Target, antibiotic biosynthesis monooxygenase from Sphingomonadaceae: MSTTDTQPVYCVAFNIAKPGCEDKLRDALLELVPQVHQEEGFVRYDLHQDLDDPRRFVITEQWRDRATFDAHTCAPLVKVFEAKAGAWIESGFYHPLARIS

Starting binder, an antibody Fv with heavy chain HC and light chain LC: VH: EVQLQESGPSLVKPSQTLSLTCSVTGDSDKYGAESWIRKFPGNKLEYMGYILFDGETFYHPSLKSRISITRDTSKNQYYLQLNSVTTEDTATYYCARRNLDYWGQGTSVTVSS VL: DIVLTQSPATLSVTPGDSVSLSCRASQSTSGFPHWYQQKSHESPRLLIKYASTRASGIPSRFSGSGSGTDFTLSINSVETEDFGMYFCQQIYAALGTFGGGTKLEIK

Structure prediction before any mutation:
């Protein structure tokens, strides 16, 4: 598995809303998505809602390289989202990925 | 070095469509995205909209009914159309990369009968 | 909608002076404005990202600060090439709005 900074990074990120907070979390995520479009190294940042569980939100991401992905995880925009929406989130996690196909 | 250059008419009559082209050179990023911004007389800037590499567009709500941004990836060109212009659309029009780190030189457009 | 108010509208200074330009947001969000310079007959130039991070190639005499609703661009020892317009931009909305600008001019 390559670890060089020149390789594209993909990510799948999950945010599961507390029961009854689905709409609030959705709206906060919809506000965040277009802000990410201004970040260095941004390629894709697409919000999805699970077809069977309306509390589960998934973002599929692509970044130019590991450095720009890592910068995103600490970006001011992400920290503001976490502060605003954290009370509505039951759990959240993400998986940075290398494409192998 | 990334360079952006706007081209198009400098004079457009009211009710017509303003059409501008942004030509991008020195940028081989296949995921490139481009923005249109205009500066009115009096130095007020307005972010008009942007287009992502796959053609998805985002427009200022006040312009949504009359703006169109498109791209031709084979020419590395981006296009602005603004329909039904009025004298209020008189401005200098800029294209820029989505993150606004590189801007074109701007093209002055006057809307006058 | 977040409105950015820049003040003063015009600031007249002598080269060598140190100055501060204000950008105030209408409401407290995560407001991390970008700052741009536009000299006469030139395109805007990105100076400061996220309130305080200098863009590549920007001289150290430019710095940004602030939080909440109040943000400042500081220029330590203004040089003759610094005269022109300065704009802040909020990045909270996808189509980030710009402040009305401050004109920095020679006294």
């Amino acid at each position: 598995m390559s670890t060089t900074d020149t390789q594209p990074v993909y990510c799948v990120a999950f945010n599961i809303a507390k029961p009854g907070c689905e709409d609030k979390l959705r709206d906060a995520l919809l506000e965040l998505v277009p802000q990410v479009h201004q970040e260095e190294g941004f390629v894709r940042y697409d919000l999805h809602q699970d077809l069977d569980d309306p509390r589960r939100f998934v973002i599929t991401e692509q970044w130019r390289d590991r450095a720009t992905f890592d910068a995103h995880t600490c970006a001011p925009l992400v920290k503001v989202f976490e502060a605003k929406a954290g009370a509505w989130i039951e759990s959240g996690f993400y998986h940075p990925l290398a494409r192998i196909s | 070095e990334v360079q952006l250059q706007e081209s198009g008419p400098s004079l457009v009559k009211p009710s017509q469509t303003l059409s501008l082209t942004c030509s991008v050179t020195g940028d081989s990023d296949k995921y490139g995205a481009e923005s249109w911004i205009r500066k009115f007389p009096g130095n007020k800037l307005e972010y008009m909209g942007y287009i992502l590499f796959d053609g998805e567009t985002f427009y200022h709500p006040s312009l949504k009914s009359r703006i169109s941004i498109t791209r031709d990836t084979s020419k590395n060109q981006y296009y602005l159309q603004l329909n039904s212009v009025t004298t209020e659309d008189t401005a200098t029009y800029y294209c820029a990369r989505r993150n606004l780190d590189y801007w074109g030189q701007g093209t002055s457009v006057t809307v006058s009968s | 909608d977040i409105v950015l108010t820049q003040s003063p509208a015009t600031l007249s200074v002598t080269p060598g002076d140190s100055v501060s330009l204000s950008c105030r947001a209408s409401q407290s969000t995560s407001g991390f404005p970008h700052w741009y310079q536009q000299k006469s007959h030139e395109s805007p130039r990105l100076l400061i990202k996220y309130a305080s991070t200098r863009a590549s190639g920007i001289p150290s005499r430019f710095s940004g600060s602030g939080s909440g609703t109040d943000f400042t661009l500081s220029i330590n020892s203004v040089e003759t090439e610094d005269f022109g317009m300065y704009f802040c931009q909020q990045i909270y909305a996808a189509l980030g709005t710009f402040g009305g600008g401050t004109k920095l001019e020679i006294k």

All the structures and binding outcomes discussed here are computed; nothing has been measured. Residues are numbered sequentially along each chain.

The site combines target helix residues (P34, Q35, H37, Q38, P76, L77) with a loop at E40 to F42 and strand residues such as V43 and Q62. It offers greasy patches, polar side chains and charges of both signs. In the starting model, HC Y50, F58 and R98 gather around H37, L52 covers F42, Y31 meets V43 and Q62, and D54 and E56 pair with R44. On the LC side, F32 and Y50 rest on P76, S30 touches V80, I91 meets Q38, Y92 reaches E31 and Q35, and A94 sits against P34. Each mutant below is compared with the reference, meaning the best design so far.

**Trial 1: HC 52 and 98, LC 89**

How's binding affected by L to T at HC position 52, R to Y at HC position 98 and Q to Y at LC position 89?

Negatively, and by a large margin in the prediction, so the reference stays. In the reference, L52 (CDR-H2) covers target F42, R98 (CDR-H3) lies on H37 and Q38, and Q89 (CDR-L3) only grazes Q38. The mutant has no reliable modelled placement, so its new contacts can't be read. Losing a greasy side chain beside F42 may contribute, but the three mutations can't be separated.

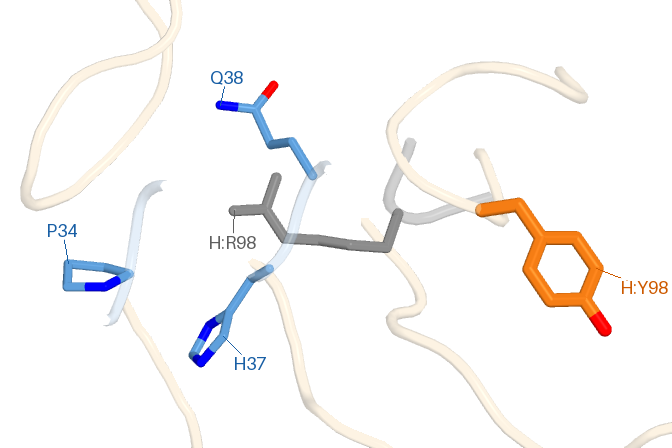
R to Y at HC position 98, laid onto the reference's pose, near target P34, H37 and Q38; old side chain gray, new one orange, target residues blue. Dashes in these pictures mark polar contacts in a single prediction; the text follows the consensus of the predictions, so the two can differ.

**Trial 2: HC 52 and 54, LC 30**

Which direction does the affinity for the target move with L to D at HC position 52, D to P at HC position 54 and S to P at LC position 30?

Downward, and steeply, by prediction; the reference is kept. L52 covers F42, D54 (CDR-H2) forms a salt bridge with target R44, and S30 (CDR-L1) touches V80. The model can't settle how this mutant docks. A plausible reason is that D is charged where L was greasy, while P can't replace D54's charge, though blame can't be divided.

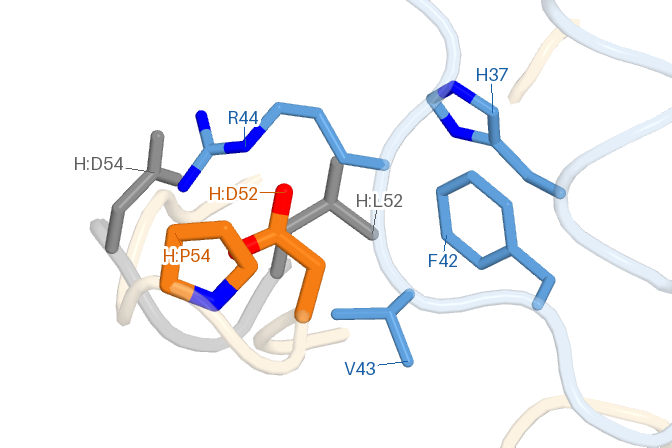
L to D at HC position 52 and D to P at HC position 54, near target H37, F42, V43 and R44.

**Trial 3: LC 29 and 93**

True or false: the mutant with T to V at LC position 29 and A to K at LC position 93 would outperform the reference in binding the target.

False; the two tie in the prediction, and the reference carries on. Position 29 (CDR-L1) has no steady target contact before or after. At position 93 (CDR-L3), A grazes Q38, whereas K makes only slight contact with E31. Nearby, I91 loses its packing on Q38. With so little gained, a flat result is unsurprising.

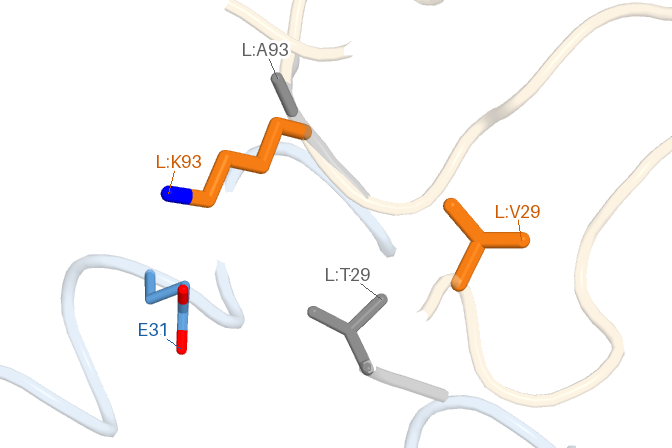
A to K at LC position 93 and T to V at LC position 29, with target E31.

**Trial 4: LC 30 and 93**

What verdict would you give S to G at LC position 30 with A to R at LC position 93 for binding the target?

Neutral; predicted binding is flat, and the reference remains. At position 30, G has no side chain and keeps only a trace of the contact with V80. At position 93, R forms a salt bridge with target E31. The new charge pair may offset the lost contact, or neither may matter much.

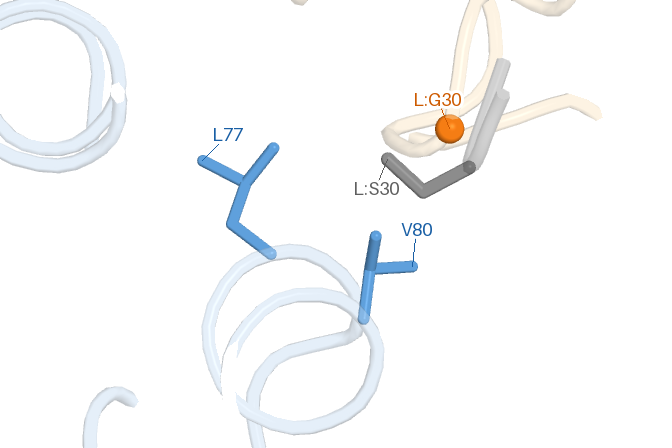
S to G at LC position 30, near target L77 and V80.

**Trial 5: HC 50, LC 30 and 92**

How's binding affected by Y to D at HC position 50, S to F at LC position 30 and Y to N at LC position 92?

Negatively, with a large predicted drop; the reference is unchanged. Y50 (CDR-H2) both packs against H37 and hydrogen-bonds to it. S30 touches V80, and Y92 (CDR-L3) contacts E31 while its backbone bonds to Q35. No trustworthy arrangement emerges for the mutant. D lacks the aromatic ring that Y50 lays on H37, which may hurt, but the other two mutations could share the cost.

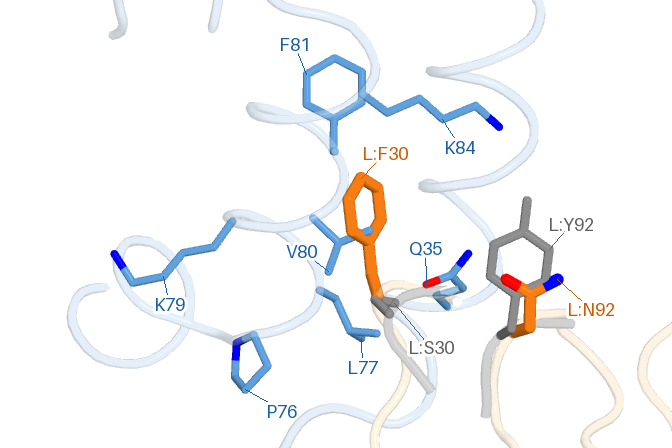
S to F at LC position 30 and Y to N at LC position 92, laid onto the reference's pose, near target Q35, P76, L77, K79, V80, F81 and K84.

**Trial 6: HC 52, LC 89 and 91**

Which direction does the affinity for the target move with L to S at HC position 52, Q to L at LC position 89 and I to Q at LC position 91?

Downward, far below the reference in the prediction, so nothing is carried forward. L52 covers F42, I91 (CDR-L3) packs against Q38, and Q89 barely reaches Q38. The mutant's modelled pose is too uncertain to interpret. S and Q are both more polar than the residues they replace, a likely handicap, though their effects are not isolated.

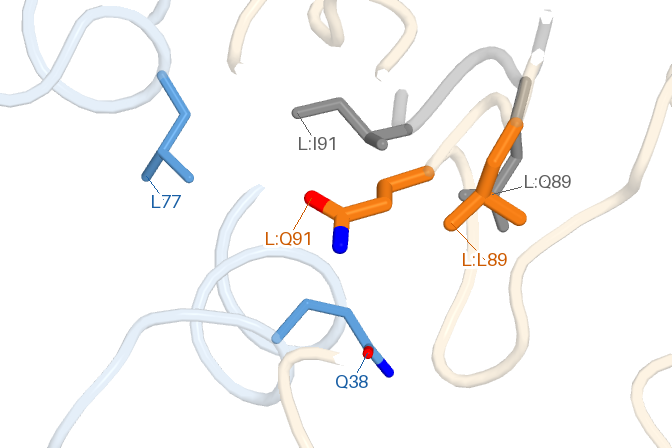
I to Q at LC position 91 and Q to L at LC position 89, near target Q38 and L77.

**Trial 7: LC 89 and 94**

True or false: the mutant with Q to S at LC position 89 and A to K at LC position 94 would outperform the reference in binding the target.

False; it would underperform badly, according to the prediction, and the reference holds. A94 (CDR-L3) is a small residue against P34, while Q89 has only a fleeting contact with Q38. The binding mode can't be modelled with confidence once both change. A long, charged K may fit poorly against a proline, but S at 89 could also be responsible.

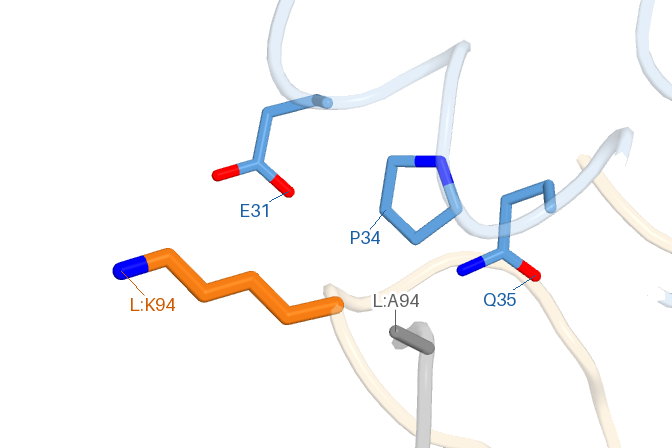
A to K at LC position 94, near target E31, P34 and Q35.

**Trial 8: HC 54 and 98**

What verdict would you give D to N at HC position 54 with R to K at HC position 98 for binding the target?

Unfavourable; predicted binding goes down sharply, and the reference stands. D54 pairs with R44, and N has no charge with which to do so. R98 lies across H37 and Q38. K keeps the positive charge, so if position 98 is part of the problem, charge alone isn't what R supplies there. The model gives no dependable pose to decide between the two mutations.

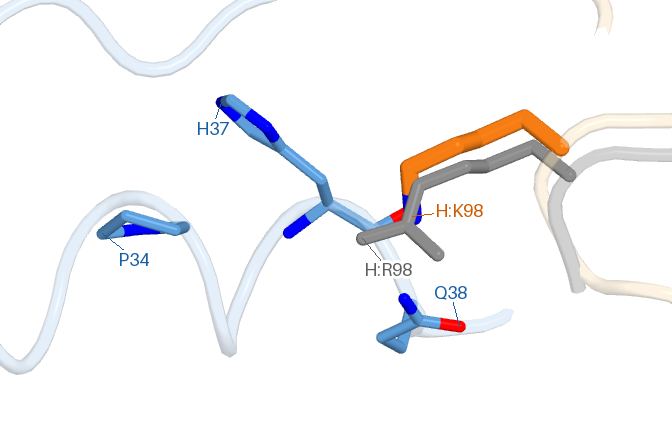
R to K at HC position 98, near target P34, H37 and Q38.

**Trial 9: HC 31, LC 92**

How's binding affected by Y to M at HC position 31 and Y to L at LC position 92?

Positively; the mutant is predicted to bind better and becomes the new reference. M31 (CDR-H1) keeps the packing on V43 but gives up Q62. L92 loses Y92's contacts with E31, yet its backbone still bonds to Q35. Elsewhere, L52 now also packs on H37, and R98's side chain bonds to the backbone of P34. Those gains may outweigh the losses; which mutation brings them is unknown.

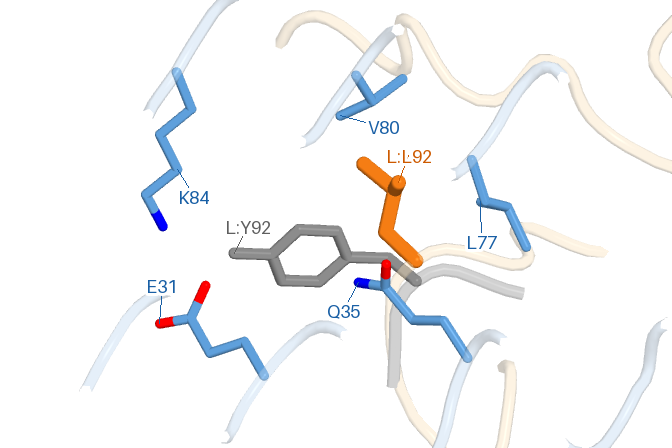
Y to L at LC position 92, near target E31, Q35, L77, V80 and K84.

**Trial 10: LC 91 and 96**

Which direction does the affinity for the target move with I to V at LC position 91 and G to W at LC position 96?

Downward, by a large predicted amount; the trial 9 mutant remains the reference. There, I91 packs on L77 and its backbone bonds to Q38, while G96 (CDR-L3) has no steady contact. The new pair leaves the model without a convincing complex. V is only slightly smaller than I, so the bulk of W is a reasonable suspect, but not a proven one.

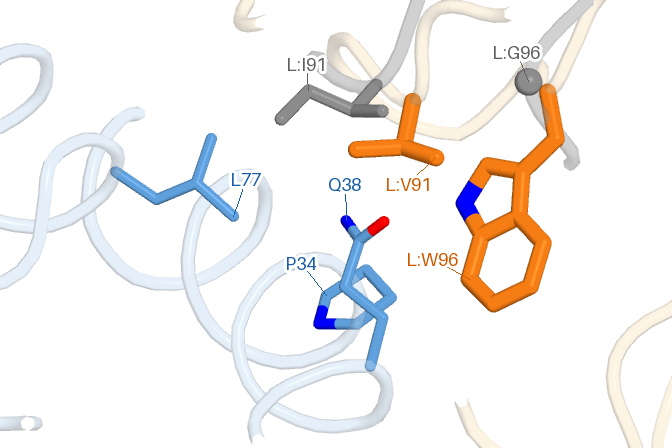
I to V at LC position 91 and G to W at LC position 96, laid onto the reference's pose, near target P34, Q38 and L77.

**Trial 11: HC 31, LC 32 and 96**

True or false: the mutant with M to Y at HC position 31, F to L at LC position 32 and G to W at LC position 96 would outperform the reference in binding the target.

False; it would underperform, by prediction, and the reference stays. Y31 regains Q62 alongside V43, L32 (CDR-L1) packs on P76 and V80, and W96 lands on Q38. HC F53 and E56 also engage R44. But the whole pose shifts: L52 leaves H37, and R98 leaves Q38 and swaps P34's backbone for H37's. Losing those central contacts may outweigh the new ones.

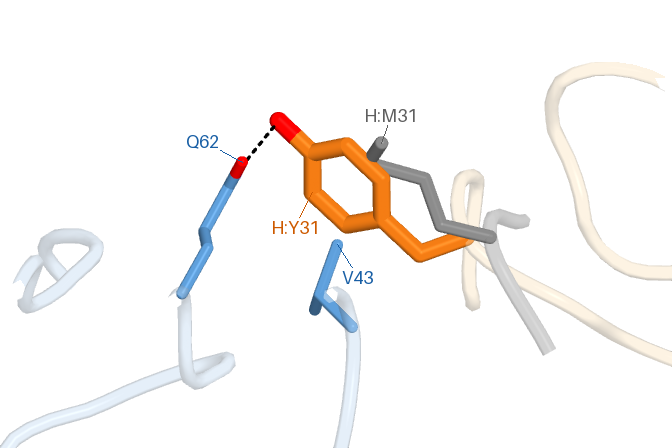
M to Y at HC position 31, near target V43 and Q62.

**Trial 12: LC 51 and 93**

What verdict would you give A to V at LC position 51 with A to K at LC position 93 for binding the target?

Unfavourable; predicted binding goes down, and the reference is retained. Position 51 (CDR-L2) touches nothing steadily in either version. K93 gains a salt bridge with E31, while I91 loses its packing on L77. The greasy contact may be worth more than the exposed charge pair, but V51 can't be excluded as a cause.

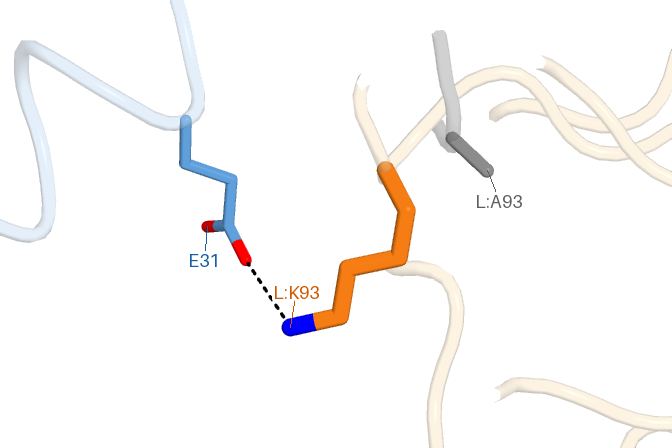
A to K at LC position 93, with target E31.

**Trial 13: HC 34 and 56, LC 30**

How's binding affected by E to R at HC positions 34 and 56, with S to A at LC position 30?

Positively; the prediction improves, and this mutant becomes the reference. Position 34 (CDR-H1) has no steady contact before or after. In the outgoing reference E56 (CDR-H2) is idle too, but R56 forms a salt bridge with target D46, despite sitting near the like-charged R44. A30 still packs on V80, and HC N99 loses its hydrogen bond to E40. The new charge pair is the likeliest benefit, though not an isolated one.

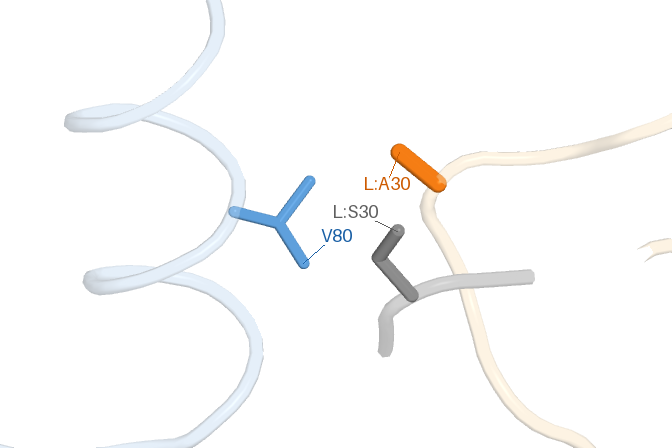
S to A at LC position 30, with target V80.

**Trial 14: HC 30, LC 32**

Which direction does the affinity for the target move with K to P at HC position 30 and F to L at LC position 32?

Upward, in the prediction, and the mutant takes over as reference. Position 30 (CDR-H1) makes no steady contact with either residue. F32 has none in the outgoing reference, whereas L32 packs on P76. That greasy contact may help, but the contacts can't show whether P30 matters.

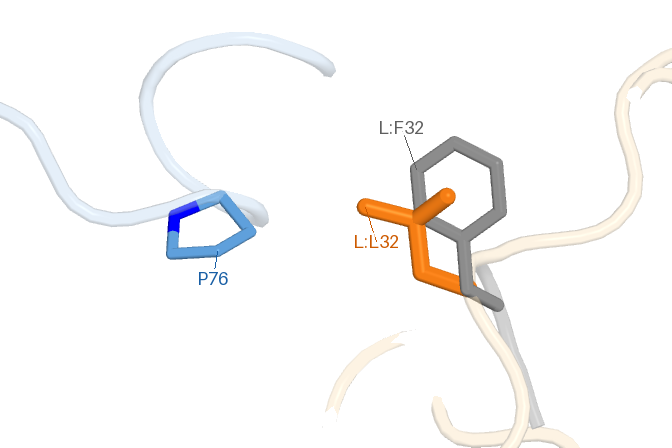
F to L at LC position 32, with target P76.

**Trial 15: HC 53, LC 96**

True or false: the mutant with F to H at HC position 53 and G to W at LC position 96 would outperform the reference in binding the target.

False; it would underperform, by prediction, so the reference is not replaced. Position 53 (CDR-H2) has no steady contact either way. W96 packs on Q38, L32 adds V80, and LC H34 bonds to Q38. In exchange, the backbone bonds from I91 to Q38 and from L92 to Q35 vanish. Bulky W may disturb that stretch of CDR-L3.

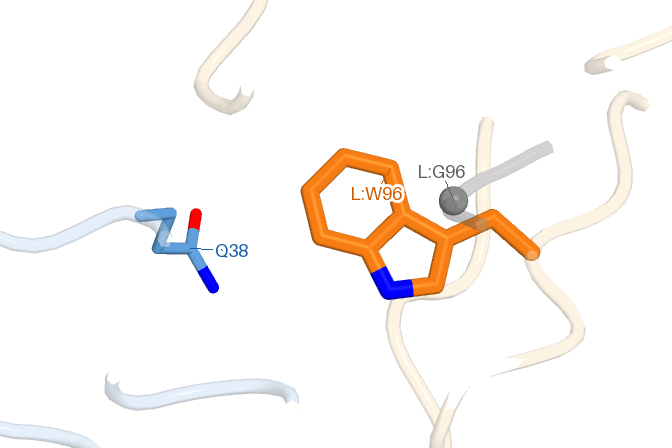
G to W at LC position 96, with target Q38.

**What this target wants from a binder**

The best design is the trial 14 mutant, predicted to bind far better than the start: VH: EVQLQESGPSLVKPSQTLSLTCSVTGDSDPMGARSWIRKFPGNKLEYMGYILFDGRTFYHPSLKSRISITRDTSKNQYYLQLNSVTTEDTATYYCARRNLDYWGQGTSVTVSS VL: DIVLTQSPATLSVTPGDSVSLSCRASQSTAGLPHWYQQKSHESPRLLIKYASTRASGIPSRFSGSGSGTDFTLSINSVETEDFGMYFCQQILAALGTFGGGTKLEIK

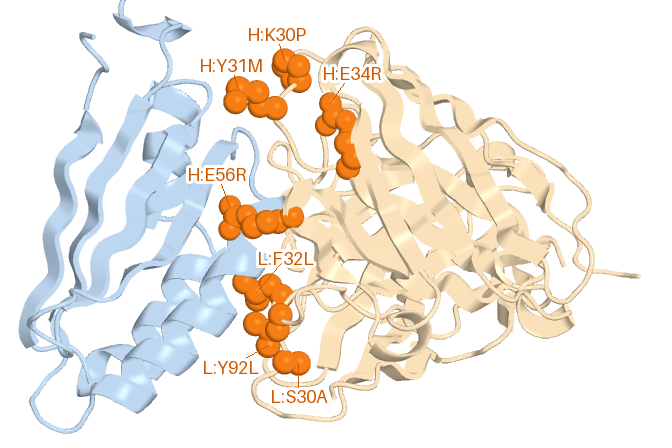
The whole final complex, target pale blue and binder pale orange, with the side chains that differ from the start as orange spheres.

The predictions favor a greasy and aromatic core around H37 and F42. HC L52 covers both, with Y50 and F58 on H37. T, D and S at position 52 all accompany large losses, so a greasy residue looks safest there, though each came with other mutations. R98 spans H37, Q38 and the backbone of P34; neither Y nor K appears a good substitute, with the same caution.

At the edges, M31 suits V43, and R56 suits the acidic D46. On the light chain, L32 and Y50 meet P76, I91 meets L77, and small A94 fits P34. L is favored at position 92, where the backbone, not the side chain, holds Q35.

What should be avoided? W at LC position 96 appears in three losing mutants, always with company, even when it gains contact with Q38. Replacing Q89 also coincides with large losses each time, though its own contact is slight. Charge at LC position 93 can reach E31 without any predicted gain. The broader lesson is to protect the central contacts first: adding new ones at the rim doesn't reliably raise predicted affinity.